Weighing antibody substitutions against a YlxR domain-containing protein

The target is a YlxR domain-containing protein, modelled with this sequence: MRTCVGCRVRAADSELLRVVLVGGDVVPDPRRRMPGRGAWLHPDERCLAKAEKRRAFPRALRAGGAVGVDALRAVLAGGADTGGGIGAGSSRAVEGNRKQVDPS

The starting antibody Fv, numbered sequentially along each chain, is: VH: QVQLVQSGAEVKKPGASVKVSCKGSGYTFTNSFMHWVRQAPGQRLEWIGEILVLNGDARYNQKFKGRVTLTVDISASTAYMELSSLRSEDTAVYYCARADLIEPIMDIWGQGTLVTVSS VL: DVVMTQSPLSLPVTPGEPASISCRSSQSLVNKTDDTFLNWYLQKPGQSPQLLIYGASKRASGVPDRFSGSGSGTDFTLKISRVEAEDVGVYYCMQELQLPYTFGQGTKVEIK

This is the structural model for those sequences.
């Protein structure tokens, strides 16, 4: 169980997207591989907007100041580019770092 | 279609530098890492480093520390790898490979660029 | 660096036969969230590497189901249930858990 930094609702790890700070920008870490402190977010633009409004990312990621979210926003908005992308209705996309090969 | 197209083969002398380009198309270039991997003749693949395209933050194999620089030109959808102080053992095929941020695995590779270092 | 060791290094096969390739890592490839970071690539003659398997067992898009991966921790296996002529090339395992990412020596699969 983890808490979404946007809506502050507890959810299973499989339902949330881990994010980390890379060079001052918040980057998705769907494979949960990337080192450093992480935060957890529902993979949708609503929870991203809530996290931005609350300035949750600098606090959660221990940043010294403001952080960029353009990469994360593009991924959440652009999830339609991938057949099984990161979307609010697809826990398989959030679990993509463990996802089986589906198309064949 | 997602495609990575690399610059052509290079012949260099020891001590020189080389800069290999990798142009991406068919996907959102900024939503990715670009990896660089090389393969010397008859040898295993060797990871050089990766760069987050959006902001240019790069991580390197420490074996190449001080000799390799990864950069991107977002407006040209092109990533670059520059290797300096070349030695004969740097003779290899150099590959770029993208990892999409949604599923960050090196799934699309460029055609490779042969760099030959000889006197 | 995590050392990746493949066995065998050369694997002559007859088309239609099964094939099995072993890969061993010098450290566990399982992270804190119980995910595994072992990939398999095929490099056909004269071509760039192509992704076959990721996460030890997940087939990449477009990869035939005759390819399967298994294993956990430090011991991993790639199996080809029936080798086809187009499967010749060098197979590499790769770890993506710790920097630098590292590859095995390769296993050359060829028609005998």

All structures and binding effects here are model predictions, and experiments might show something different.

The first variant combines heavy-chain N55→Y with light-chain D35→E, and it comes out behind the starting design in the prediction. N55, in CDR-H2, hydrogen-bonds to target D25 and to the backbone of target V22 and G23, whereas D35, in CDR-L1, only grazes target R31 and R32. The variant has no reliable placement on the target. A tyrosine probably cannot reproduce the short amide's hydrogen bonds, although the two substitutions are not tested apart. The starting design remains the template, meaning the best design so far, on which the next variant is built.

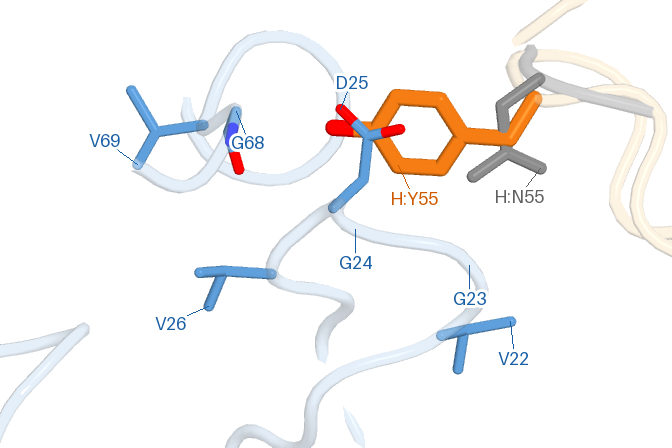
Heavy-chain N55→Y is laid onto the earlier pose near target V22, G23 and D25, with the old side chain gray, the new one orange and target residues blue. Throughout, dashed lines are the polar contacts of just the one model drawn; the text goes by what most predictions agree on, which may be fewer bonds.

Heavy-chain D57→K, also in CDR-H2, falls behind the template in the prediction. The aspartate rests against target V22 and G23, and with lysine the binding arrangement becomes uncertain. A longer, positively charged side chain may sit poorly against this loop of an arginine-rich target. D57 stays.

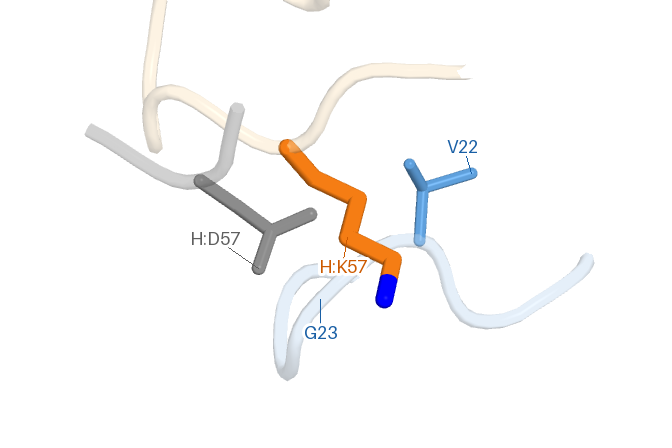
Heavy-chain D57→K is shown beside target V22 and G23.

With light-chain N31→Y in CDR-L1, the prediction puts the variant behind. The asparagine hydrogen-bonds to the backbone of target R32, while the tyrosine variant yields no dependable complex. Tyrosine can form hydrogen bonds too, but its hydroxyl lies much farther from the main chain and would probably overshoot this partner.

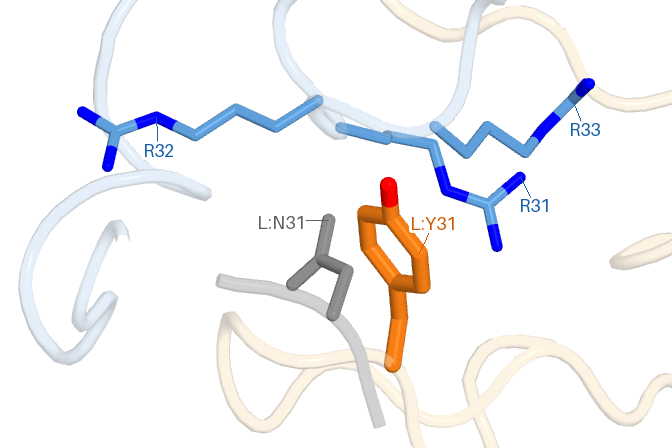
Light-chain N31→Y is shown with target R31, R32 and R33.

Light-chain N31→W comes out behind as well. Again a defined bond to the backbone of target R32 gives way to an uncertain pose. Aromatic rings often stack well on arginines, yet both results suggest that this position suits a compact polar group better. The template keeps N31.

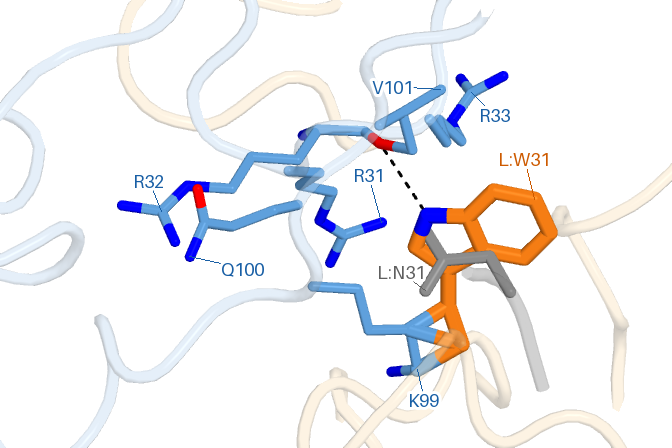
Light-chain N31→W is shown with target R31 to R33 and K99 to V101.

Light-chain K58→W, in CDR-L2, trails the template in the prediction. The lysine only brushes target G96, but the tryptophan variant cannot be placed with confidence. So slight a contact does not explain the setback, though a bulky ring may be hard to accommodate here. The substitution is dropped.

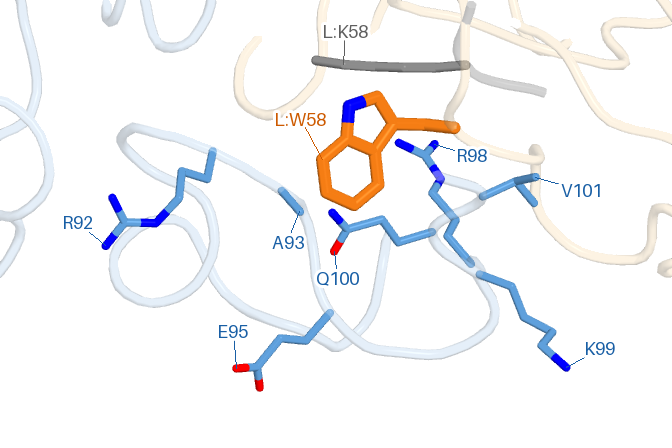
Light-chain K58→W is shown among target residues including R92, E95 and R98.

Heavy-chain F33→W, in CDR-H1, comes out ahead in the prediction. Phenylalanine lies against target M34, and tryptophan keeps that contact while also reaching target V22. Its larger ring plausibly covers more of the hydrophobic surface these residues offer. The binder shifts, and the backbone of heavy-chain P104 loses a hydrogen bond to target R31, so a favorable substitution can still carry a local cost. This variant becomes the template.

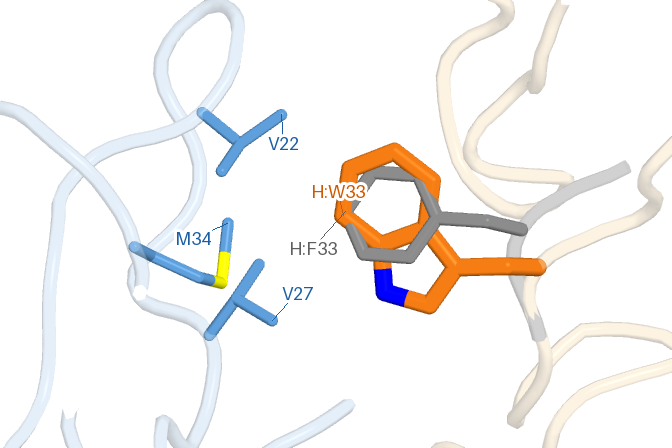
Heavy-chain F33→W is shown with target V22, V27 and M34.

Heavy-chain L52→N, in CDR-H2, lands far behind the new template in the prediction. Leucine presses against target V22, and with asparagine no trustworthy pose emerges. The two side chains are similar in size, which points to polarity as the likely problem. An amide set against a valine gives up water without gaining a hydrogen-bond partner. L52 is retained.

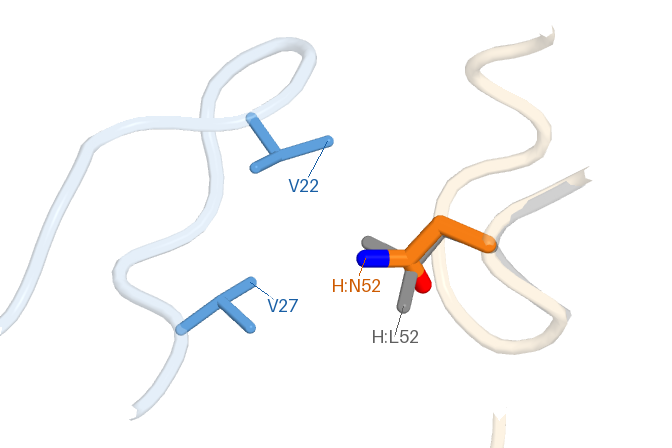
Heavy-chain L52→N is laid onto the earlier pose beside target V22 and V27.

In the same loop, heavy-chain L54→F moves the design ahead in the prediction. In the template, leucine contacts target D25. Phenylalanine, in an adjusted pose, touches D25 along with D70 and A71 of a target helix. The broad ring seems to span the gap between strand and helix better than leucine does. F54 joins W33 in the template.

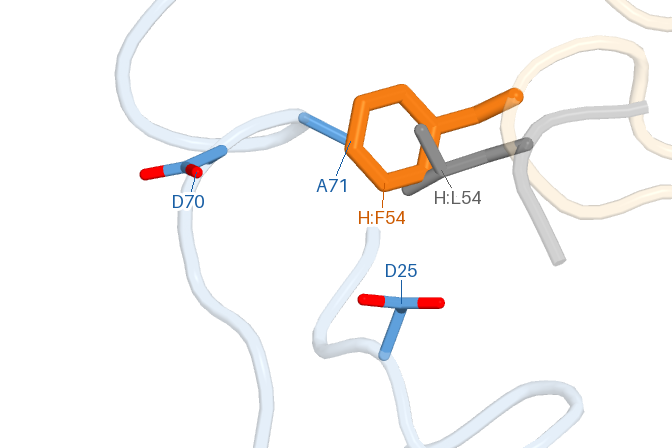
Heavy-chain L54→F is shown with target D25, D70 and A71.

The next variant pairs heavy-chain I102→L with light-chain T33→D and comes out ahead in the prediction. In CDR-H3, I102 sits against target P28 and V75. As the pose shifts, leucine keeps both and adds target G79 and A80, perhaps because branching farther from the backbone fits this nonpolar surface better. In CDR-L1, T33 rests on target R32, which the aspartate only skims, though its negative charge may suit the nearby arginines. Neither substitution can take the credit alone, and both are carried forward.

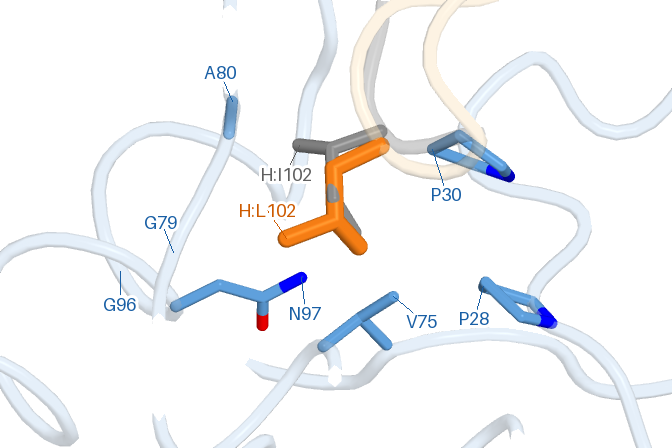
Heavy-chain I102→L is shown with target residues including P28, V75, G79 and A80.

Heavy-chain R59→F together with heavy-chain L102→F leaves the design far behind in the prediction. R59, in CDR-H2, has only marginal contact with target V22 and M34, and phenylalanine there settles onto V22. F102, however, keeps only target V75 from the leucine's patch. The binder moves, and heavy-chain L52 loses target V27, heavy-chain N55 its bond to the target G23 backbone, and heavy-chain P104 its backbone bond to target R33. One ring or both may be displacing a well-fitted interface. The template is unchanged.

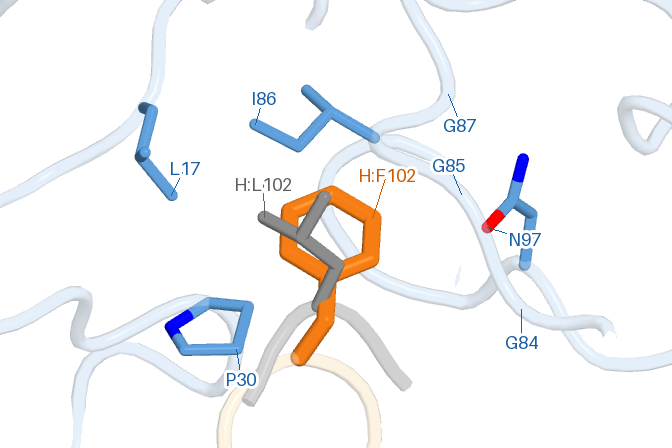
Heavy-chain L102→F is shown with target residues including P30, G85 and I86.

Light-chain K58→H comes out about level with the template in the prediction. Lysine and histidine alike make only glancing contact with target G89, and a new contact between heavy-chain L102 and target V94 brings no clear benefit. This peripheral position apparently does not require lysine, even though tryptophan fares poorly on an earlier template. K58 stays.

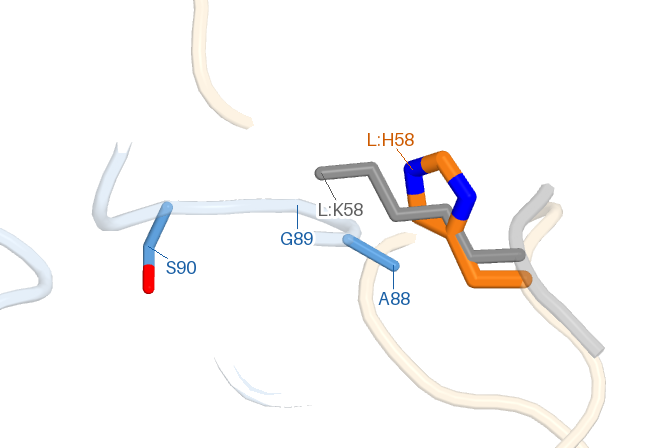
Light-chain K58→H is shown near target A88, G89 and S90.

For heavy-chain R98→H, at the base of CDR-H3, the prediction is roughly a tie. Arginine hydrogen-bonds to the backbone of target D81, while the shorter histidine makes no lasting contact. In the shifted pose, heavy-chain E103 gains a salt bridge to target R92, which may offset the loss. The template keeps R98.

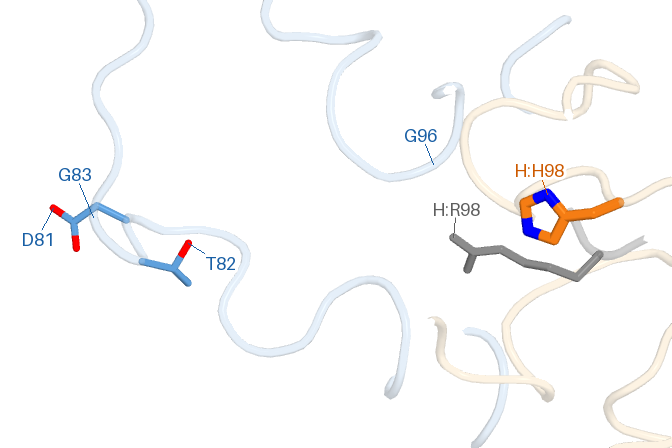
Heavy-chain R98→H is shown with target D81, T82, G83 and G96.

Heavy-chain Y27→M, in CDR-H1, also runs about even in the prediction. The tyrosine leans on target D81, whereas methionine has no consistent partner once the binder repositions. That ring contact therefore seems to contribute little, and the substitution is not adopted.

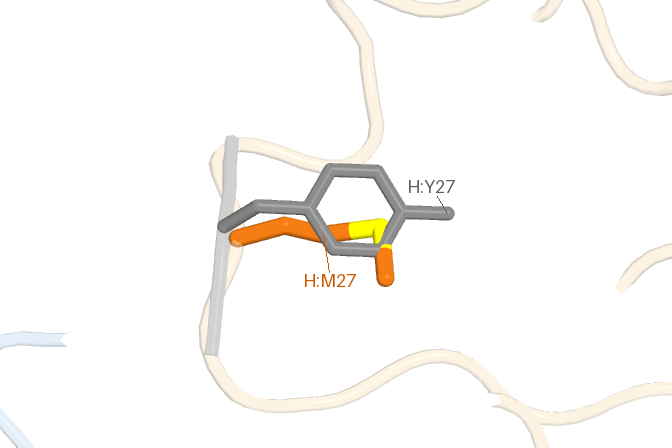
Heavy-chain Y27→M is shown with the old binder laid onto the new pose and no target residue close enough to draw.

Heavy-chain P104→V, in CDR-H3, comes out behind in the prediction. Proline nestles against target P30 and R31, and its backbone hydrogen-bonds to target R33. Valine preserves the packing but loses the bond as the pose changes, and a new contact between heavy-chain E103 and target A80 does not make up the difference. Proline's rigid ring probably holds the loop in a shape that presents its backbone to the target. P104 remains.

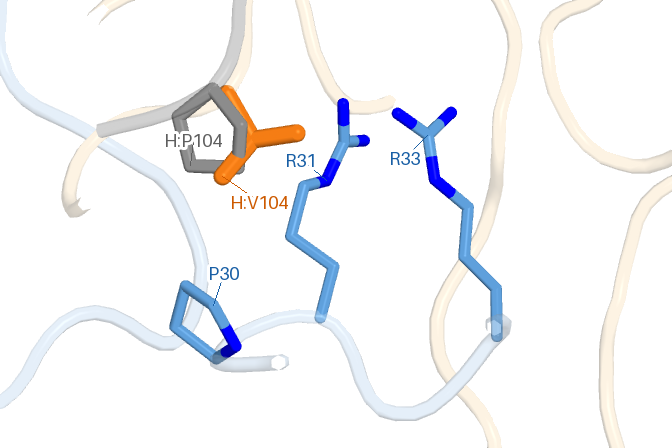
Heavy-chain P104→V is shown with target P30, R31 and R33.

Combining heavy-chain R59→T with heavy-chain L102→V puts the variant far behind in the prediction. Threonine contacts target E95 and G96 and bonds to the E95 backbone, in place of arginine's faint contact with target V22 and M34. Valine leaves target P28, V75, G79 and A80 for I86, and in the altered pose heavy-chain P104 loses its bond to target R33. Both variants that replace L102 give up most or all of its patch, which suggests that leucine fits well there. Both also replace R59, so the cause stays unresolved. Neither substitution is kept.

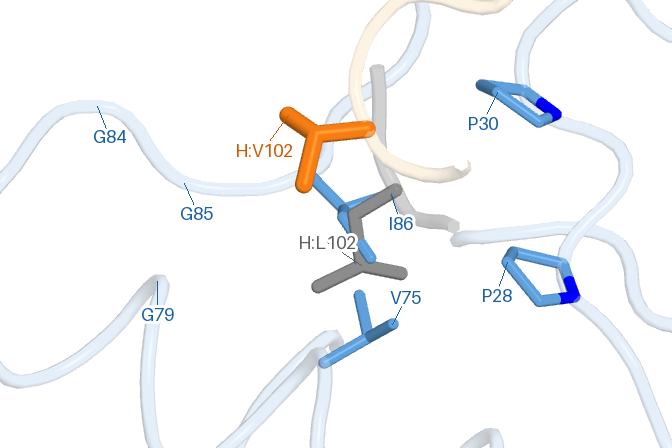
Heavy-chain L102→V is shown with target residues including P28, V75, G79 and I86.

Heavy-chain D57→S is about level with the template in the prediction. Here the aspartate lies against target V22 and G23 and bonds to the G23 backbone, while serine hardly reaches either. Elsewhere, heavy-chain L102 gains contact with target V94 and heavy-chain E103 with target S90, possibly compensating. Read alongside the lysine variant, this suggests that position 57 can do without a negative charge but is less tolerant of a long, positive side chain. D57 is kept.

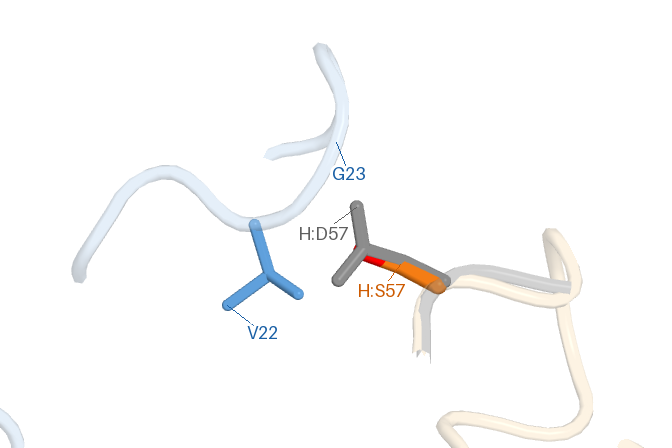
Heavy-chain D57→S is shown beside target V22 and G23.

The best design overall carries heavy-chain F33→W, L54→F and I102→L with light-chain T33→D. It comes out far ahead of the starting design in the prediction, and its interface is modelled with confidence.

Its sequence is: VH: QVQLVQSGAEVKKPGASVKVSCKGSGYTFTNSWMHWVRQAPGQRLEWIGEILVFNGDARYNQKFKGRVTLTVDISASTAYMELSSLRSEDTAVYYCARADLLEPIMDIWGQGTLVTVSS VL: DVVMTQSPLSLPVTPGEPASISCRSSQSLVNKDDDTFLNWYLQKPGQSPQLLIYGASKRASGVPDRFSGSGSGTDFTLKISRVEAEDVGVYYCMQELQLPYTFGQGTKVEIK

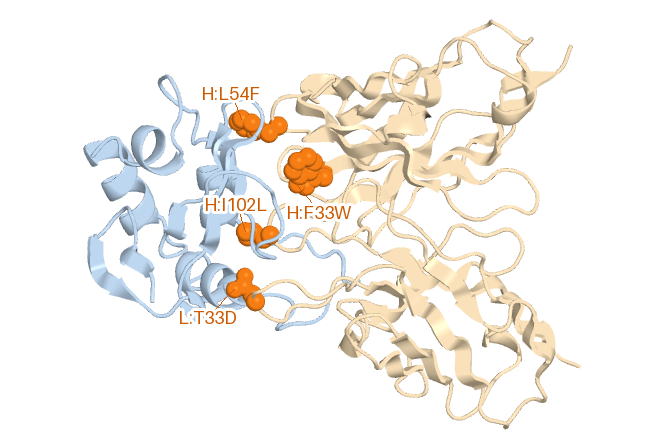
The whole final complex is shown with the target pale blue, the binder pale orange and the side chains that differ from the start as orange spheres.

Against this target, the predictions favor well-fitted hydrophobic side chains on the heavy-chain loops. These are tryptophan at 33 over target V22 and M34, leucine at 52 against target V22 and V27, and phenylalanine at 54 reaching target D25, D70 and A71. Leucine at heavy-chain 102 covers target P28, V75, G79 and A80, although its advantage is seen only together with light-chain D33.

Around that packing, the predictions favor compact asparagines at heavy-chain 55 and light-chain 31, both bonding to the target backbone, and proline at heavy-chain 104, whose backbone bonds to target R33. Acidic residues meet the target's arginines in the final model, with light-chain E96 pairing with R31 and R33 and light-chain D35 with R92, though no variant isolates their contribution. Heavy-chain 27, 57 and 98 and light-chain 58 each tolerate a replacement without gain.

The predictions weigh against a polar amide at heavy-chain 52, lysine at heavy-chain 57, valine at heavy-chain 104, large aromatics at light-chain 31 or 58, and the paired replacements tried at heavy-chain 59 and 102. Added bulk appears most useful where it extends an existing packing contact while leaving most of the surrounding hydrogen bonds in place.